Researcher: The target is a PIN domain-containing protein from Candidatus Desantisbacteria.

Target sequence: MLVIDTDVLSIHHIFTGDKRYKKNKEFLSMVKTKESYTTIFNLLELCGILATVGDKKQVEELYRMYFASEEIKLLLPSTIDKVSNISWSEISEEMLEIIKRGTRFGDASILWICEEHDVKYFITWNIRHYEGKTSIQCFTPEQFLNNTKGLKR

Starting binder: GKYTRPYILFTGKMYIKYLGKVDEDDENYDDVMEEAEELMEYAVEDYPDDKELLNDLDEALEEVARENPEKAKKFYEKGKKILDENLPQ

Here is the predicted structure of the unmutated complex.
């Protein structure tokens, strides 16, 4: 299971003029043959970024696109299906423990979902936000491309 | 298909808009142009009877032509050719 961070998706969908667009596209093309995901918090963050350009219809279209997506699937909290057994105090305490590792709320919410699942790789351009704060193996898109093209250990 | 309807609609419109704003010498122009053309081709091939989808893509091309007629003329003409067989007269 591979999880893709908001910054990768934002270059792909929104900031197509970014210098990293070509590497970003190359990475996304390679992972089409893999079990690729993003989290609900990544999607909401992406929607928030798009909303700064002011078109409500586009924001809803983006949201609906990821709920229908088969190439990049949406990862939800595994415990959300047990609504009667979940309290906000339990959720907030779990997130607080992640925040205490030195993560901001957004990053902590993403890790909260990812660490409940069998996530093997987390892909982000902002690798420094996550290194040393999770046991999940983190790569940039470029690092992931290089490691899968060349067998170097 | 290779692409879902919502992906073609959202990403196609965003790419068309980008191509209308930048010059042809932009470092990403050729890559984004290729993707936009591919998305429009899949719209026609996989969703030929989806007139709302095809009209939404056509309207995105028309908006580019209205806002930036000098910059986007070549891309506009290519996009119209791809969509033309399935648009109402």
């Amino acid at each position: 299971m591979l999880v893709i961070d908001t910054d990768v998706l934002s270059i792909h969908h929104i900031f197509t003029g970014d210098k990293r667009y070509k590497k970003n596209k190359e990475f996304l093309s390679m992972v089409k043959t893999k079990e690729s995901y993003t989290t609900i918090f990544n999607l909401l963050e992406l929607c928030g970024i798009l909303a700064t350009v002011g078109d409500k219809k586009q924001v809803e279209e983006l949201y609906r696109m990821y709920f229908a997506s088969e190439e990049i699937k949406l990862l939800l909290p595994s415990t959300i299906d047990k609504v009667s057994n979940i309290s906000w105090s339990e959720i907030s305490e779990e997130m607080l423990e992640i925040i205490k590792r030195g993560t901001r709320f957004g990053d902590a919410s993403i890790l909260w979902i990812c660490e409940e699942h069998d996530v093997k790789y987390f892909i982000t351009w902002n690798i420094r936000h996550y290194e040393g704060k999770t046991s999940i193996q983190c790569f940039t898109p470029e690092q992931f491309l290089n490691n899968t093209k060349g067998l170097k250990r | 298909g290779k692409y879902t309807r919502p992906y073609i609609l959202f990403t196609g419109k965003m790419y068309i808009k980008y191509l209308g704003k930048v010059d042809e010498d932009d470092e990403n122009y050729d890559d984004v142009m290729e993707e936009a053309e591919e998305l429009m081709e899949y719209a026609v091939e996989d969703y030929p009877d989806d007139k709302e989808l095809l009209n939404d893509l056509d309207e995105a091309l028309e908006e580019v032509a209205r806002e930036n007629p000098e910059k986007a003329k070549k891309f506009y003409e290519k996009g119209k050719k791809i969509l033309d067989e399935n648009l109402p007269q």

Modeller: All structures and binding effects here are computed predictions, not measurements.

Researcher: The first trial changes the binder's proline 6 to glutamate, in helix 1, where it rests against the target's Met65. Is my colleague right to expect poorer binding?

Modeller: No, predicted binding is stronger, and this becomes the template, the design that further mutations build on. Glu6 touches target Ala68 as well as Met65, and binder Leu9 now meets target Glu61. The longer side chain probably helps by covering more surface.

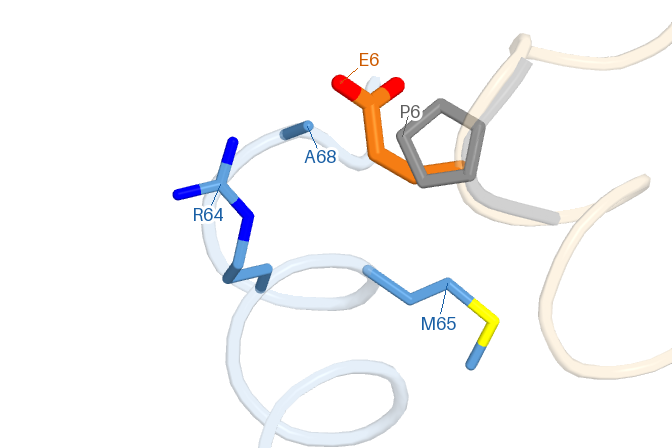
Proline 6 to glutamate beside target Arg64, Met65 and Ala68, with the old side chain gray, the new one orange and target residues blue. Only one of the repeated predictions is pictured each time, with dashes for its possible hydrogen bonds; the description keeps to bonds found in a majority of the models.

Researcher: Next come lysine 2 to asparagine, phenylalanine 10 to serine, lysine 13 to histidine and tyrosine 18 to serine. Lys2 lies near target Lys32, and Phe10 nestles among target His13, Leu50, Gln58, Glu61, Leu62 and Met65. Lys13 pairs with target Glu61, while Tyr18 covers target Thr16 and Gly17. Would binding remain the same?

Modeller: No, it is predicted to fall sharply, with no reliable placement of the binder, so the template stays. Losing the aromatic rings and the salt bridge could each contribute.

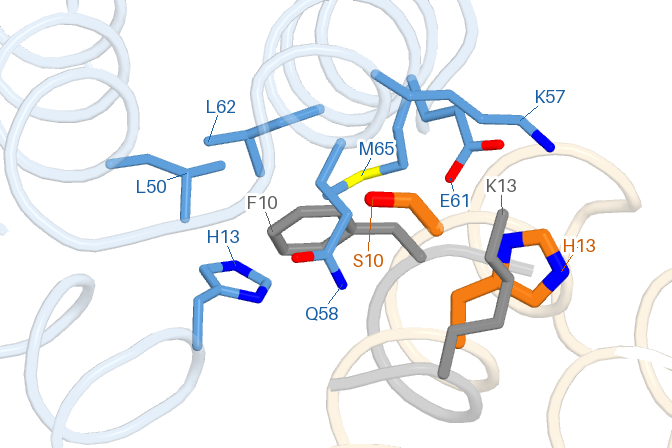
Phenylalanine 10 to serine and lysine 13 to histidine, with target His13, Leu50, Glu61 and Met65.

Researcher: Take aspartate 31 to leucine, glutamate 45 to lysine, aspartate 56 to glutamate and glutamate 85 to asparagine. Asp31, in helix 2, forms salt bridges with target Lys22 and Lys25, and Asp56 with target Lys57. The others have no lasting contact. Tighter or looser?

Modeller: Tighter, the prediction says, and this becomes the template. Leu31 lies against target Tyr21, Lys22 and Lys25, while Glu56 keeps the bridge. An aromatic ring and the hydrocarbon stems of lysines may suit leucine better than an exposed charge, though no mutation is isolated here.

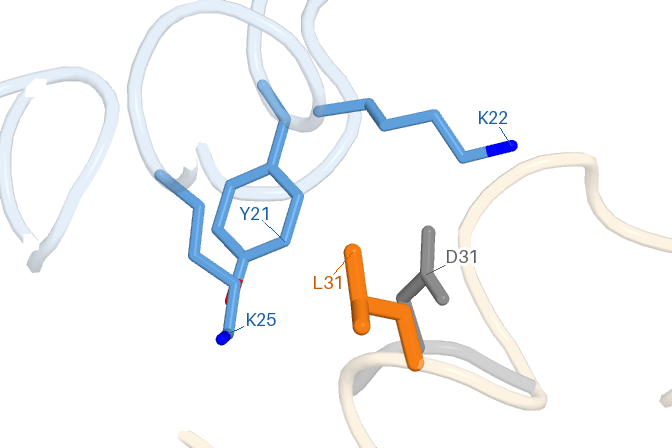
Aspartate 31 to leucine beside target Tyr21, Lys22 and Lys25.

Researcher: What would you expect from tyrosine 7 to leucine, lysine 13 to proline and glutamate 35 to methionine? Tyr7 hydrogen-bonds to target His12 and touches target His13 and Met65. Lys13 and Glu35 pair with target Glu61 and Lys25, respectively.

Modeller: Expect much weaker binding, with no dependable modelled arrangement. We keep the template. Those polar pairings become impossible, and proline may also distort helix 1.

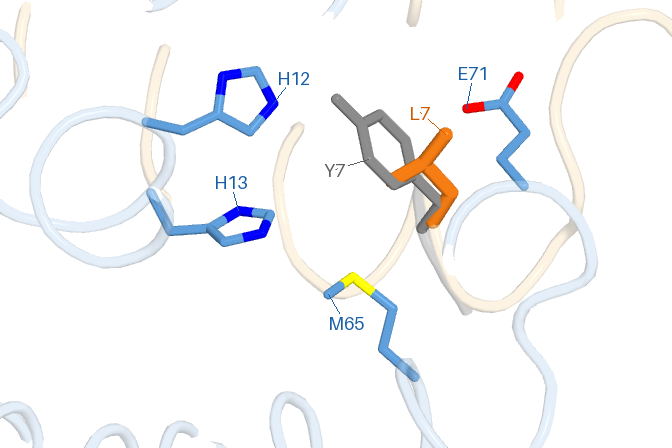
Tyrosine 7 to leucine, overlaid on the template's pose, near target His12, His13, Met65 and Glu71.

Researcher: Could tyrosine 7 to lysine with tyrosine 15 to arginine weaken the interaction? Tyr7 has the same partners as before. Tyr15, also in helix 1, touches target Thr16 and hydrogen-bonds to target Tyr21 and the His12 backbone.

Modeller: Unlikely; predicted binding strengthens, and both mutations enter the template. Lys7 leaves the histidines but keeps Met65 and forms a salt bridge with target Glu71. Arg15 preserves the tyrosine's contacts, and binder Glu35 gains a hydrogen bond to Tyr21. Together these seem to outweigh the loss of binder Thr11's bond to target His13 and Phe10's contact with target Gln58.

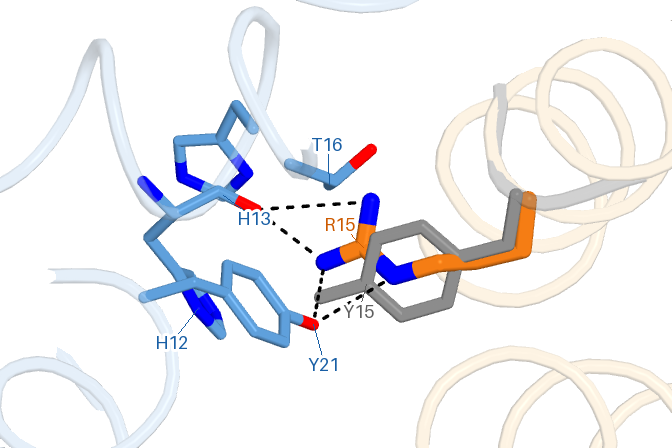
Tyrosine 15 to arginine among target His12, His13, Thr16 and Tyr21.

Researcher: Should glutamate 6 to lysine, arginine 15 to lysine and asparagine 28 to phenylalanine bind worse? Glu6 lies along target Arg64, Met65 and Ala68, and Arg15 links target His12 and Tyr21. Asn28 touches Tyr21 and hydrogen-bonds to the target backbone at Thr16 and Asp18.

Modeller: Yes, far worse in the prediction, which finds no convincing complex. The template stands. Phenylalanine cannot replace the amide's hydrogen bonds, Lys15 offers fewer donors than arginine, and Lys6 may repel Arg64. Any could be responsible.

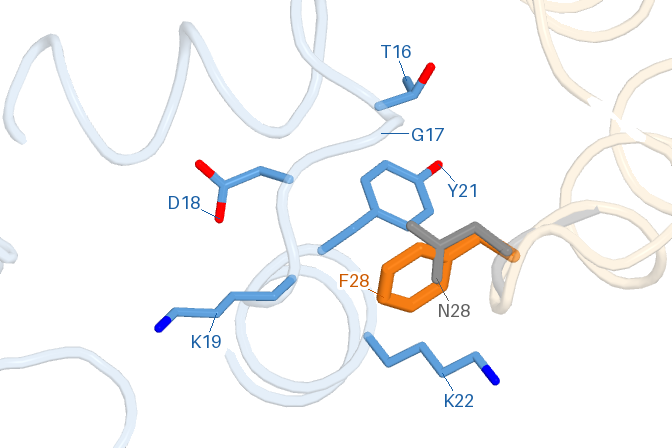
Asparagine 28 to phenylalanine, overlaid on the template's pose, by target Thr16, Gly17, Asp18 and Tyr21.

Researcher: Now lysine 7 to glutamine and arginine 15 to methionine, altering the partners of target Glu71 and of target His12 and Tyr21. My colleague expects poorer binding. Do you agree?

Modeller: Yes, predicted binding is much poorer, so neither is kept. Gln7 still touches target Met65, but a hydrogen bond to Glu71 replaces the salt bridge. Met15 only grazes Tyr21, and binder Glu35 loses its hold on that ring. The polar network around Tyr21 probably needs a hydrogen-bond donor at position 15, although the lost charge at 7 may matter too.

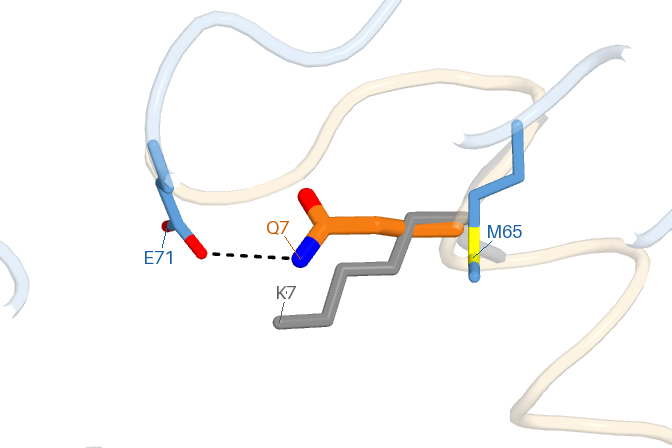
Lysine 7 to glutamine beside target Met65 and Glu71.

Researcher: Consider glutamate 6 to aspartate, methionine 14 to phenylalanine, leucine 31 to methionine and glutamate 35 to alanine. Glu6 lies by target Met65, and Met14 brushes target His13, Ile14, Leu50 and Gln58. Leu31 and Glu35 both contact target Tyr21 and Lys25. Would binding hold steady?

Modeller: No, the predicted drop is large and the binder's position uncertain. The template is unchanged. Alanine cannot make Glu35's hydrogen bond or salt bridge, and Phe14 might crowd the interface, but the causes cannot be separated.

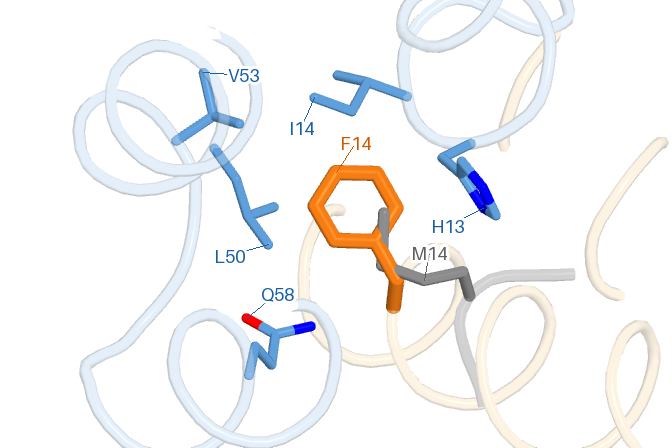
Methionine 14 to phenylalanine near target His13, Ile14, Leu50 and Gln58.

Researcher: Tighter or looser after phenylalanine 10 to lysine, methionine 14 to serine and lysine 17 to threonine? Phe10 occupies the patch around target Leu50, Leu62 and Met65, while Met14 and Lys17 skim target Gln58.

Modeller: Far looser by prediction, with no trustworthy docking, so we set it aside. Burying a charge among nonpolar side chains is costly, making Lys10 a plausible cause.

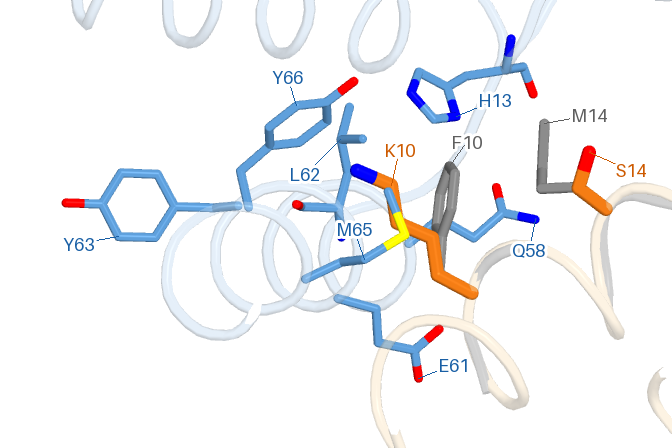
Phenylalanine 10 to lysine and methionine 14 to serine, overlaid on the template's pose, with target His13, Gln58, Leu62 and Met65.

Researcher: What about glutamate 6 to serine, leucine 9 to glutamine and phenylalanine 10 to tyrosine? Glu6 spans target Arg64, Met65 and Ala68, Leu9 touches target Glu61, and Phe10 fills that same patch.

Modeller: Expect roughly unchanged binding, and the template stays. Tyr10 keeps the ring's contacts, reaches target Gln58 and hydrogen-bonds to the target's His13 backbone. Gln9 still meets Glu61, but Ser6 retains only Met65, and binder Glu56 loses its bridge to target Lys57. Gains and losses may cancel.

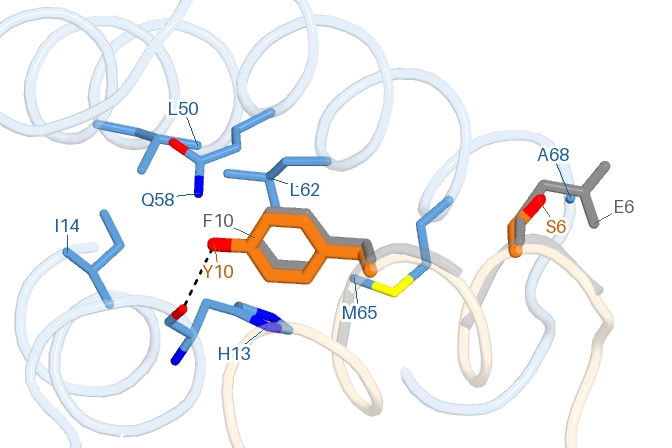
Phenylalanine 10 to tyrosine and glutamate 6 to serine, with target His13, Leu50, Leu62 and Met65.

Researcher: Could glutamate 6 to proline, lysine 7 to tyrosine and arginine 15 to tyrosine weaken things? These restore starting residues where the template contacts target Ala68, Glu71 and Tyr21, respectively.

Modeller: Yes, predicted binding weakens greatly, and the template remains. Pro6 touches only target Met65, and Tyr7 trades Glu71 for target His12 and His13. Tyr15 makes the same contacts as arginine, yet binder Glu35 loses its hydrogen bond to Tyr21. Arginine's value may therefore lie partly in positioning its neighbours, though these reversals come together.

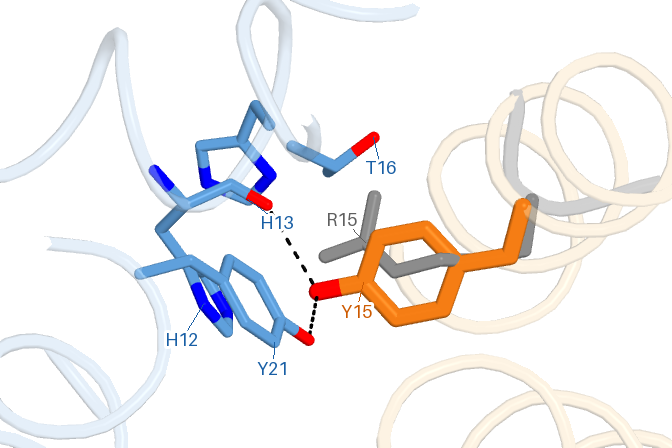
Arginine 15 to tyrosine among target His12, His13, Thr16 and Tyr21.

Researcher: Should glutamate 6 to serine, leucine 9 to tyrosine, phenylalanine 10 to leucine and valine 32 to methionine bind worse? The helix 1 residues cover the surface around target Glu61 and Met65, and Val32 touches target Tyr21.

Modeller: Yes, it is predicted to be much worse, without a credible bound arrangement, and is dropped. Ser6 was tolerated alongside Tyr10, so I suspect that Leu10 underfills its site or that Tyr9 or Met32 is too bulky.

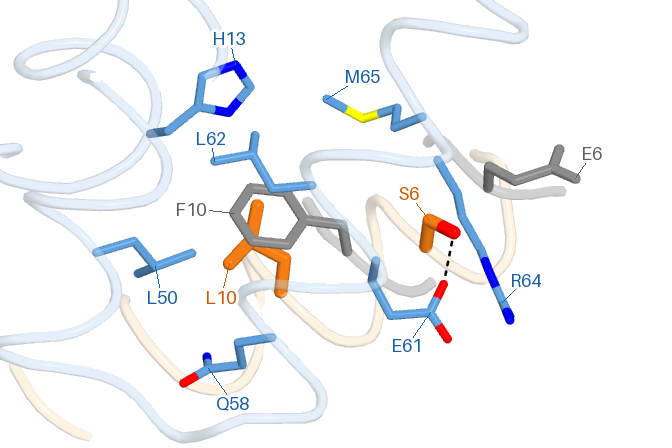
Phenylalanine 10 to leucine and glutamate 6 to serine, with target His13, Leu50, Leu62 and Met65.

Researcher: My colleague expects poorer binding from lysine 13 to tyrosine with glutamate 27 to tryptophan. Lys13 bridges to target Glu61 but sits near the like-charged target Lys57. Glu27, in a loop, makes a backbone hydrogen bond with target Lys22. Your opinion?

Modeller: The prediction agrees: binding is far poorer and the complex unresolved, so the template holds. Losing the salt bridge may outweigh any relief from repulsion, or tryptophan may disturb the loop.

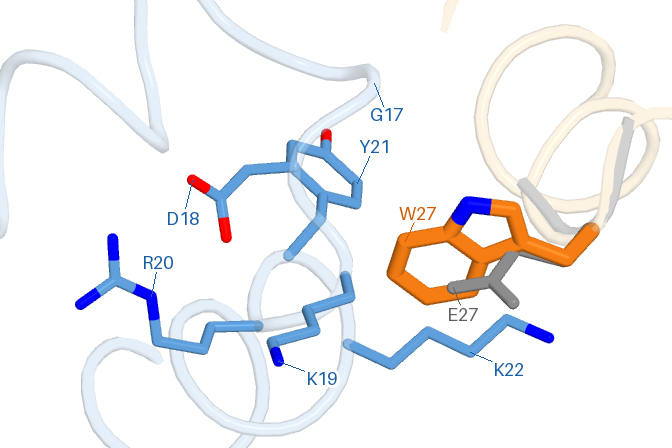
Glutamate 27 to tryptophan, overlaid on the template's pose, near target Asp18, Lys19, Tyr21 and Lys22.

Researcher: Would binding stay the same with phenylalanine 10 to methionine, tyrosine 18 to arginine and leucine 31 to isoleucine? Phe10 reaches across to target His13 and Leu50, Tyr18 covers target Thr16 and Gly17, and Leu31 meets target Tyr21 and Lys25.

Modeller: No, a large decrease is predicted, and none is kept. Met10 retains target Glu61, Leu62 and Met65 but misses His13 and Leu50. Arg18 hardly meets Thr16 and Gly17, and Ile31 swaps Lys25 for target Lys22. Broad aromatic rings seem to cover these surfaces better than flexible chains.

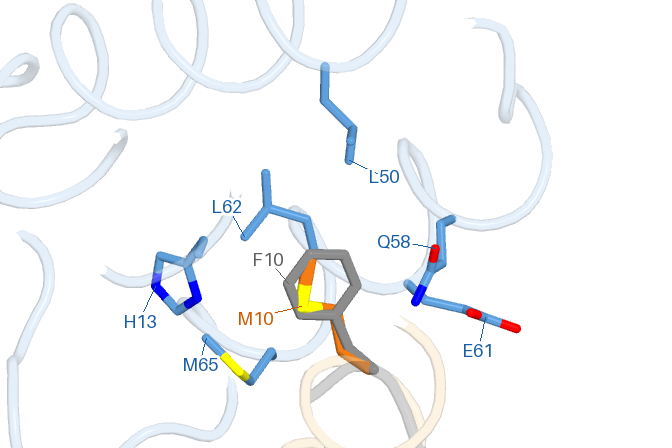
Phenylalanine 10 to methionine among target His13, Leu50, Glu61, Leu62 and Met65.

Researcher: Tighter or looser after phenylalanine 75 to valine and glutamate 77 to aspartate, in helix 4, plus leucine 87 to proline, in a loop? None has a persistent target contact.

Modeller: Tighter, as modelled, and this becomes the template. The new residues also stay clear of the target, so contacts do not explain the gain.

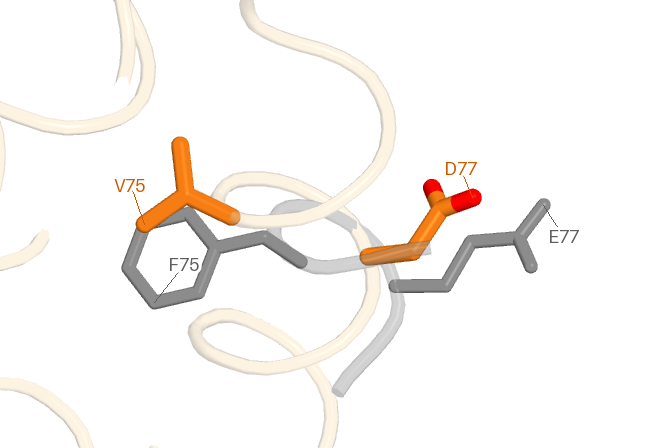
Phenylalanine 75 to valine and glutamate 77 to aspartate, with no target residue close enough to draw.

Researcher: Which design is best overall?

Modeller: That last one, predicted to bind far better than the start, with a confidently modelled interface.

Its sequence: GKYTREKILFTGKMRIKYLGKVDEDDENYDLVMEEAEELMEYAVKDYPDDKELLNELDEALEEVARENPEKAKKVYDKGKKILDNNPPQ

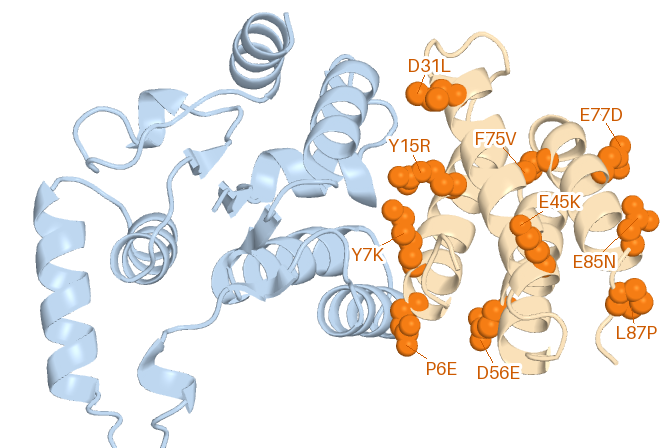
The final complex, target pale blue and binder pale orange, with side chains that differ from the start as orange spheres.

Researcher: What does this target want from a binder?

Modeller: On binder helix 1, the predictions favor phenylalanine or perhaps tyrosine at 10, against target His13, Leu50, Leu62 and Met65, and an aromatic ring at 18 over target Thr16 and Gly17. They favor lysines at 7 and 13 for target Glu71 and Glu61, arginine at 15 for target His12 and Tyr21, and glutamate over proline at 6.

On helix 2, they favor asparagine at 28 for the target backbone, leucine and valine at 31 and 32 against target Tyr21, and glutamate at 35 for Tyr21 and target Lys25.

They argue against nonaromatic residues at 10, proline in the middle of helix 1, and removing those salt bridges and hydrogen bonds. Most mutations came in groups, so these individual preferences remain inferences.